Target, a plasmid stabilization system protein from Campylobacter: MKIVESDKFKKELNNILAFIAKDSVSAKNYFSKSLKDAILCIDNMPYKFRKSTLFNDENIRDFIFKKYVIPYYIDSKNNKILLITIYKNNLVK

Starting design, an 88-residue minibinder: SKRAKYEKARRVIQEGFKTMIDEASEDAFGEFLETAIAIYLNGLNDDNNDVRKLIRIFQREIKNDKVSEKVKRRLRELIEELREVIRM

Computed backbone of the complex, before any changes:
């Protein structure tokens, strides 16, 4: 399947990368490369990760990367996976 | 109560997901998912901005010629339920 990044995902990722880059451009580049590599795991095993609680649907999943959550939609009819957003996991209790 | 308002919005979101998944444009469905997840993460804000955004998304899809009349009728019902959420 093709990984498609929503505009919201791109915006939030850029904010995260800009924040990291204030401390270290090398840390930002490592984070970006590590995230890109981790996203390939979504394509290999799209149903491996936990189901989203909001939609109660097998096609919406949460991918956890470090302290971040990436909700995504598995669109099998269009052969794509949509990355919906990325946010810091402050809501796990 | 705020909990009752949130739970009604969540139910309308679940029905909106079922209503839109097969026929809505990819852009409208993506915006719907983004807005729904924002509500999940942040709850309902005092200005009802995210609920009003859901209404606008549904209103645009009602004008989409590729969407069946059955789906448009259901979207009109869901818009009214969202207006009720705003009044709560």

The site centred on a hydrophobic patch of the target, formed by loop residues Leu54, Phe55 and Ile84 and strand residues Ile60, Pro71, Tyr73 and Leu82. Polar and charged target residues, including Ser6, Lys8, Ser52, Asp57, Asp75 and Lys80, lay around it. The binder faced this surface with its first two helices. All structures and outcomes here were computed, and binding was never measured.

## Mutant 1: R10P+L33V

R10P+L33V probably made a far worse binder, and no reliable complex was predicted. In the starting design, binder Arg10 had hydrogen-bonded to the backbone of target Thr53, while binder Leu33 had rested against target Phe55, Ile60, Tyr73 and Ile84. Proline may have disturbed helix 1, and valine may have been too short for the patch, but the effects were not separated.

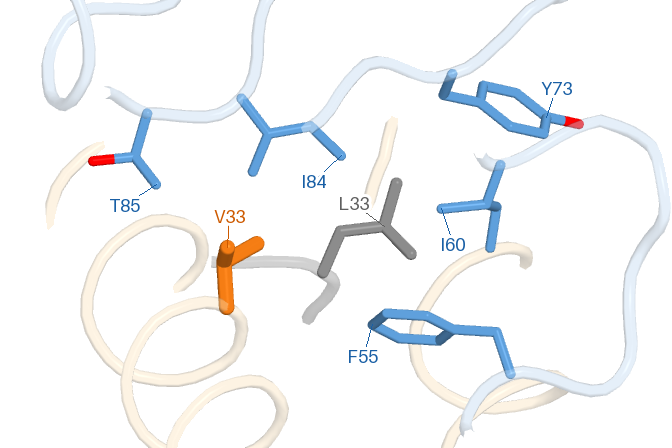
L33V with target Phe55, Ile60, Tyr73 and Ile84, showing the old side chain in gray, the new one in orange and target residues in blue. These views use one predicted model apiece and draw its polar contacts as dashes; some don't hold up in repeat predictions, and the text doesn't count them.

## Mutant 2: L33Y+L41M

The binder was altered by L33Y+L41M, and its predicted grip was greatly loosened. Both edits lay in helix 2, where Leu33 had covered the central patch and Leu41 had touched target Tyr87. The mutant could not be placed with confidence. Tyrosine may have been too bulky at position 33, though Met41 could have contributed.

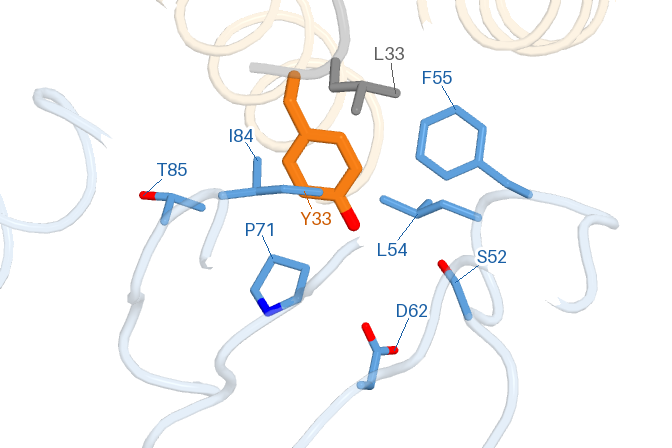
L33Y with target Ser52, Leu54, Phe55, Pro71 and Ile84.

## Mutant 3: L33A

Bearing L33A, the binder was predicted to bind far less strongly, with no dependable binding position. This single edit isolated Leu33. Alanine suits a helix well, so the likely cause was the loss of nonpolar bulk against target Phe55, Ile60, Tyr73 and Ile84.

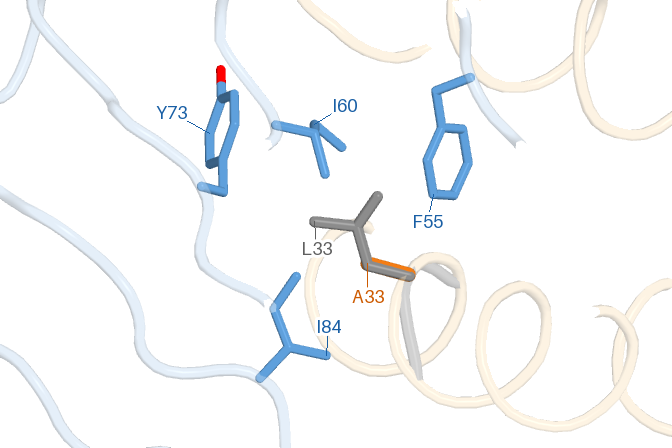
L33A laid onto the earlier design's pose, with target Phe55, Ile60, Tyr73 and Ile84.

## Mutant 4: E34S+Y40E

Judged against the best design so far, still the start, the modelled hold of E34S+Y40E was about the same. In helix 2, Ser34 touched target Lys8 as the glutamate had. Binder Glu40 stayed against target Leu54 but lacked the tyrosine's hydrogen bond to target Thr53, suggesting that this bond was dispensable. Neither edit was kept.

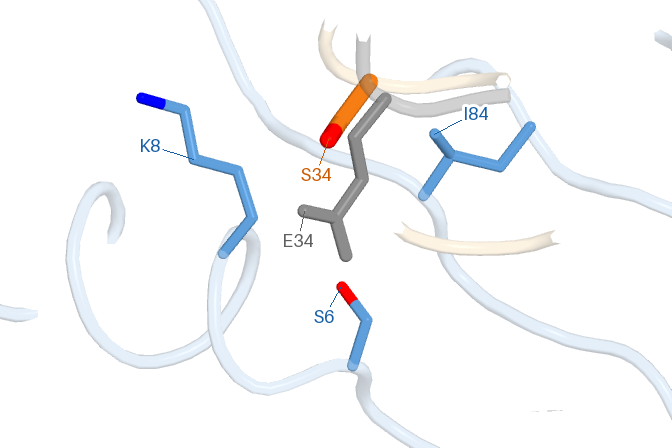
E34S with target Ser6, Lys8 and Ile84.

## Mutant 5: E34Q+I37E

With E34Q+I37E, the predicted hold loosened sharply, and the binder's placement became uncertain. Binder Glu34 had touched target Lys8, and Ile37, a turn further along helix 2, had sat against target Phe55, Pro71 and Ile84. Burying a charge among those nonpolar residues was the likelier problem, although I37E was not tested alone.

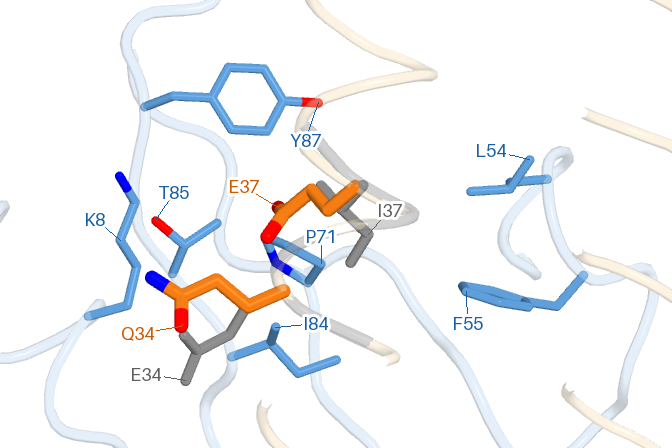
I37E and E34Q laid onto the earlier design's pose, with target Lys8, Phe55, Pro71 and Ile84.

## Mutant 6: Q14R+I37Y

For Q14R+I37Y, the computed call was far better. In helix 1, Arg14 retained the glutamine's hydrogen bond to the backbone of target Leu54. Binder Tyr37 kept the isoleucine's contacts, reached target Leu54 and Thr85, and hydrogen-bonded to target Ser52. Elsewhere, binder Glu34 met target Ser6, while binder Arg10 and Ala36 lost their contacts. A ring that covered the patch and found a partner for its hydroxyl would explain the gain, but neither edit was isolated. Both were carried forward.

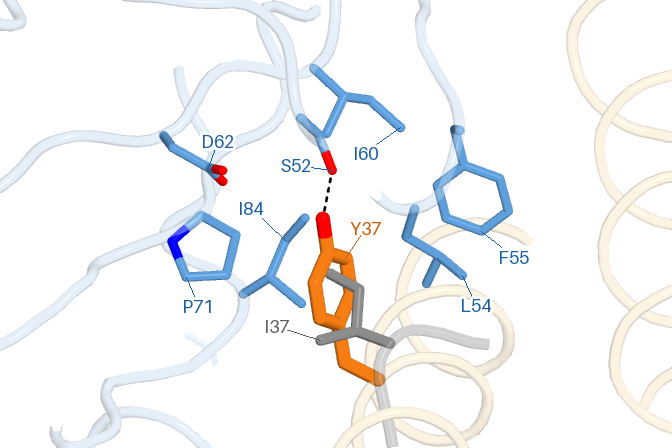
I37Y with target Ser52, Leu54, Phe55, Pro71 and Ile84.

## Mutant 7: F17V

F17V probably made a worse binder and was dropped. Phe17 in helix 1 had spanned target Phe55, Asp57 and Ile60, whereas valine fell short of Asp57. Binder Phe32 also lost contact with target Phe55, though binder Ile21 picked up target Tyr73. The smaller side chain presumably covered the patch less well.

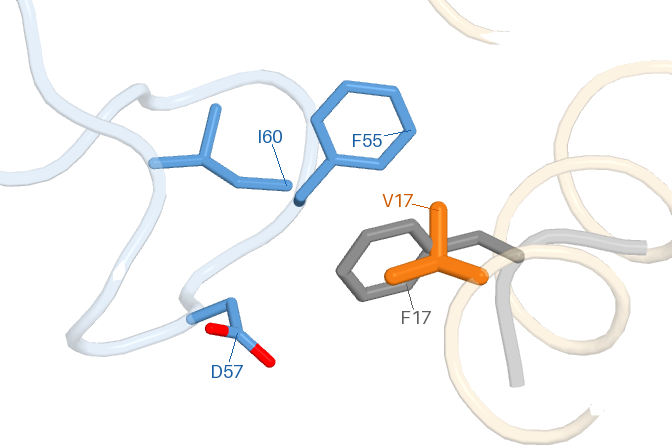
F17V with target Phe55, Asp57 and Ile60.

## Mutant 8: G30T

The binder was altered by G30T, which tightened its predicted grip. Gly30 in helix 2 had only grazed target Leu82, but threonine settled against it. Binder Glu34 gained a hydrogen bond to target Ser6, and binder Arg10 and Ile21 gained contacts with target Leu54 and Tyr73, respectively. Threonine plausibly filled a gap, and replacing a flexible glycine may have steadied the helix. The edit was carried forward.

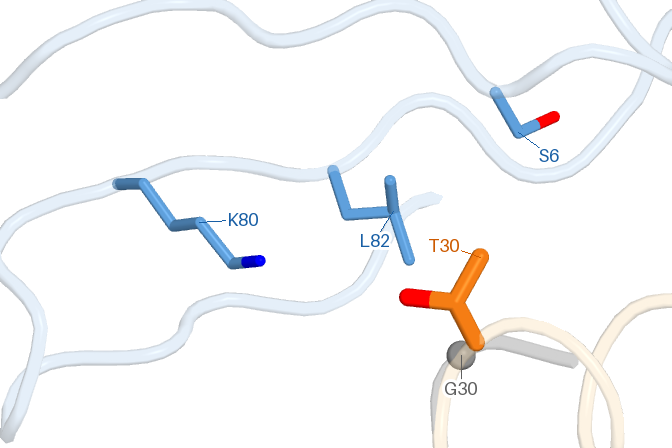
G30T with target Ser6, Lys80 and Leu82.

## Mutant 9: Y40F+L41F

Bearing Y40F+L41F, the binder was expected to bind less strongly. In helix 2, Phe40 kept target Leu54 and added target Phe55, while Phe41 stayed on target Tyr87. However, binder Arg10 and Ile21 lost their contacts, and binder Asp22 lost its backbone hydrogen bond to target Lys77. The new side chains may have shifted the binder at the expense of these other contacts. The pair was discarded.

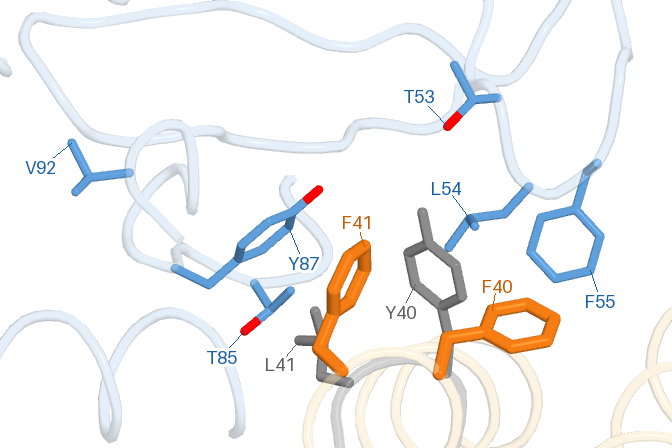
Y40F and L41F with target Thr53, Leu54, Phe55 and Tyr87.

## Mutant 10: F17V+Y40L

Judged against the best design so far, the modelled hold of F17V+Y40L was far looser. Binder Val17 kept target Phe55 and Ile60 but missed Asp57, and binder Arg10 left target Leu54. Binder Leu40 touched target Phe55 as well as Leu54, which apparently did not make up for the losses.

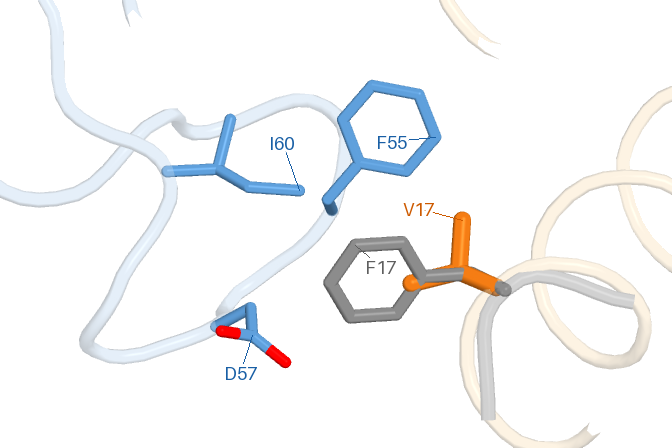
F17V beside target Phe55, Asp57 and Ile60.

## Mutant 11: F17V

With F17V alone, now in the design carrying Thr30, the predicted hold loosened greatly. Binder Val17 reached only target Phe55, giving up Asp57 and Ile60, and binder Arg10 again left target Leu54. Replacing the ring was thus enough for a large drop without any edit at position 40.

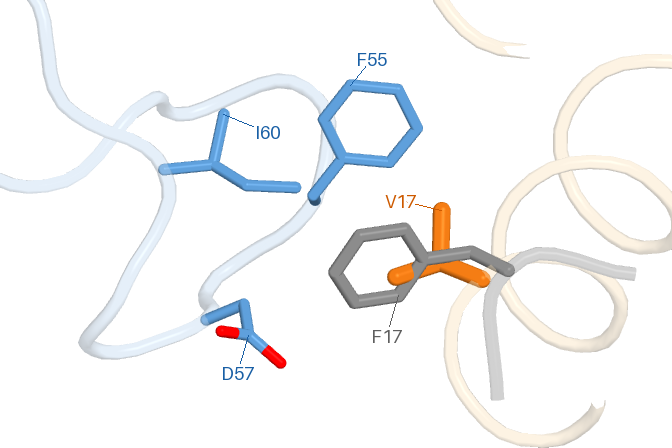
F17V and the target's Phe55, Asp57 and Ile60.

## Mutant 12: I21E

For I21E, the computed call was no clear difference. Glu21 in helix 1 still lay on target Tyr73 and formed hydrogen bonds to it and to target Asn59, while binder Phe17 also reached Tyr73. The new carboxylate sat close to target Asp57, however, and repulsion may have cancelled the benefit. The edit was not kept.

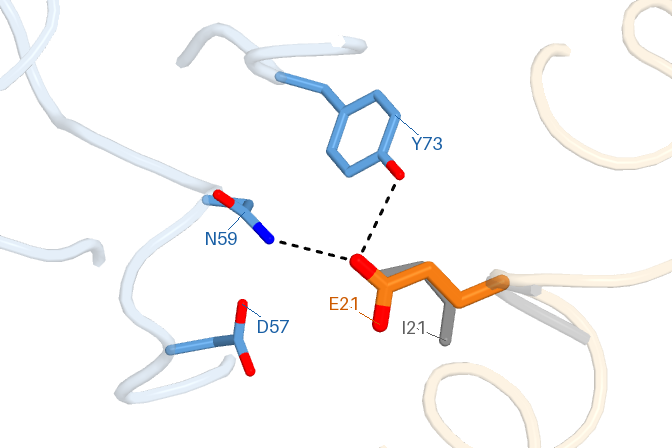
I21E with target Asp57, Asn59 and Tyr73.

## Mutant 13: F29M

F29M probably made a better binder and was carried forward. Met29 in helix 2 leaned on target Tyr73, as the phenylalanine had. Binder Phe17 now touched Tyr73 too, while binder Glu26 lost its hydrogen bond to target Asn78. Flexible methionine may have eased the fit around the tyrosine, but the contacts alone did not explain the gain.

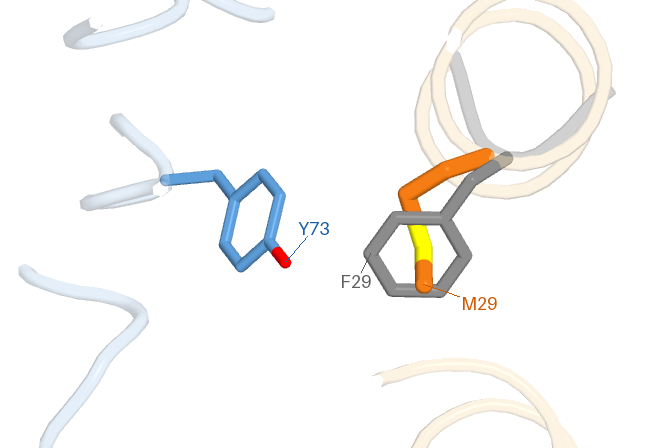
F29M with target Tyr73.

## Mutant 14: T30V

The binder was altered by T30V. Its predicted grip was drastically loosened, and no trustworthy complex emerged. Binder Thr30 had rested on target Leu82, which the similarly sized valine might also have done, so that contact left the result unexplained. With target Ser6 and Lys80 nearby, this spot may have accepted added bulk only when it was partly polar.

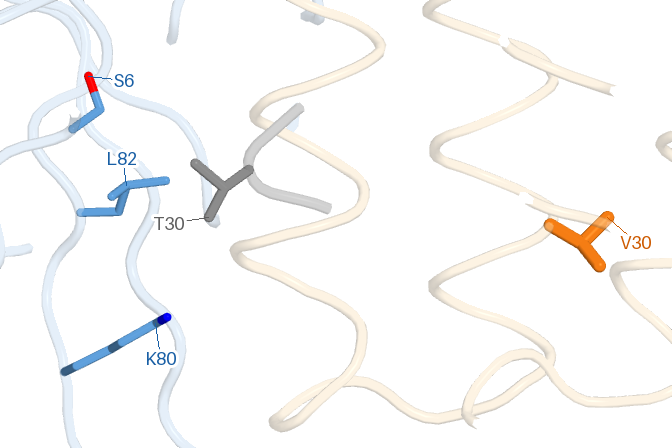
T30V laid onto the earlier design's pose, with target Ser6, Lys80 and Leu82.

## Mutant 15: R10E+Y37Q

Bearing R10E+Y37Q, the binder was predicted to bind far less strongly and had no reliable placement. R10E reversed the charge of a residue that had touched target Leu54. Y37Q removed the side chain that had bonded to target Ser52 and covered target Leu54, Phe55, Pro71, Ile84 and Thr85. As in mutant 5, a polar, nonaromatic residue at 37 was the main suspect, but it came with a second edit.

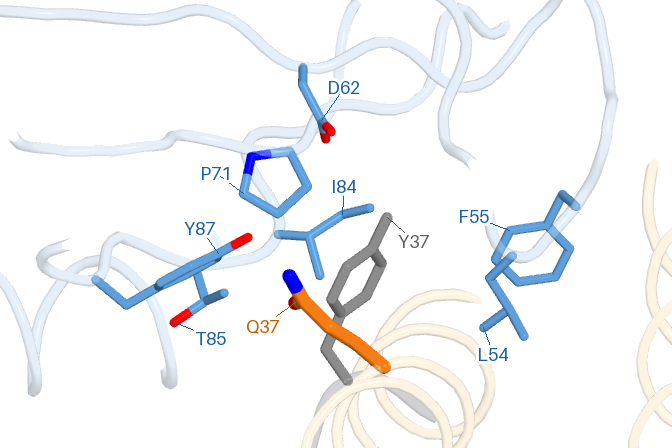
Y37Q with target Leu54, Phe55, Pro71, Ile84 and Thr85.

## Mutant 16: K8R+E26P

Against the best design so far, the modelled hold of K8R+E26P was neither clearly firmer nor looser. Binder position 8, in helix 1, made no lasting target contact with either side chain. In helix 2, Pro26 only brushed target Asn78 and Lys80. It lacked both the glutamate's salt bridge to Lys80 and its like-charge approach to target Asp75, changes that may have balanced. Neither edit was kept.

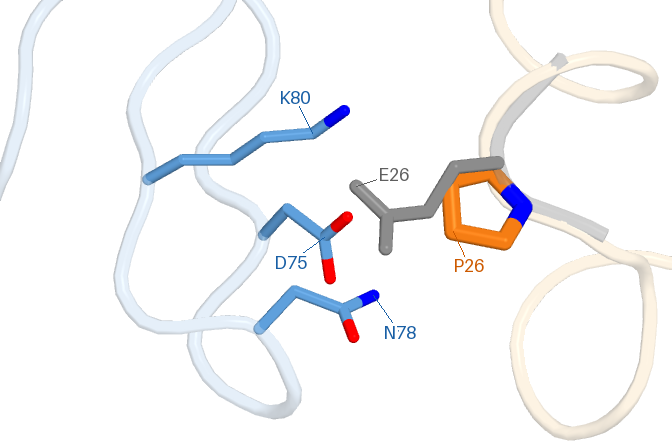
E26P with target Asp75, Asn78 and Lys80.

## Mutant 17: I21V

With I21V, the predicted hold was essentially unchanged. Binder Val21 touched target Tyr73 as isoleucine had, so the extra carbon seemed to matter little. Ile21 was retained.

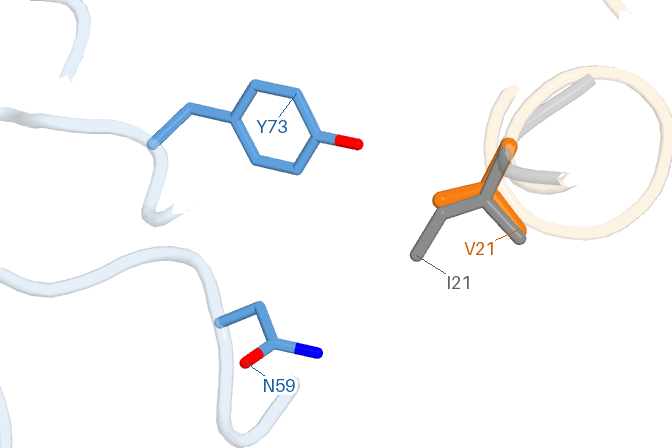
I21V with target Asn59 and Tyr73.

## Mutant 18: F17V+E26A

For F17V+E26A, the computed call was worse. Binder Val17 kept target Phe55 and Ile60 but lost Asp57 and Tyr73. Binder Ala26 scarcely reached target Asp75, Asn78 and Lys80, and the salt bridge was gone. Since F17V had been harmful alone and position 26 had tolerated proline, the missing ring was the likelier cause.

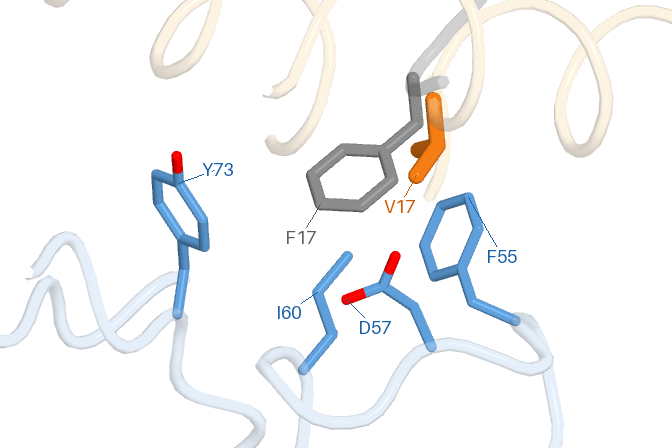
F17V with target Phe55, Asp57, Ile60 and Tyr73.

## Final design

The best design overall was mutant 13, carrying Q14R+F29M+G30T+I37Y. It ranked far above the start, and its interface was predicted with confidence.

Final sequence: SKRAKYEKARRVIREGFKTMIDEASEDAMTEFLETAYAIYLNGLNDDNNDVRKLIRIFQREIKNDKVSEKVKRRLRELIEELREVIRM

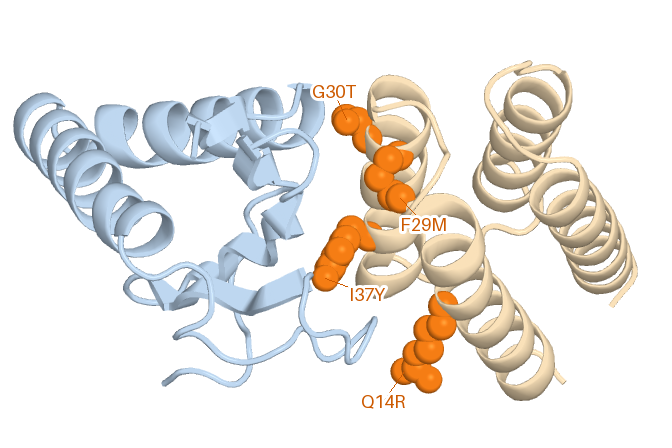
The final complex, with the target in pale blue, the binder in pale orange and the side chains that differ from the start as orange spheres.

## What the predictions favored

The predictions favored a hydrophobic interface carried by binder positions 17, 33 and 37 around target Phe55. Position 17 did best with an aromatic ring reaching target Ile60 and Tyr73, and position 33 with leucine against target Tyr73 and Ile84. At 37, tyrosine, introduced together with Arg14, combined broad packing with a hydrogen bond to target Ser52. Beside this core, flexible methionine at 29 suited target Tyr73, and small, polar threonine at 30 suited target Leu82. Binder positions 21 and 26 appeared tolerant, and their hydrogen bonds and salt bridge were a poor guide to the outcome.

The clearest things to avoid were valine at 17 or 30 and alanine at 33. Paired edits also cautioned, less directly, against valine or tyrosine at 33, glutamate or glutamine at 37, proline or glutamate at 10, and phenylalanine at both 40 and 41.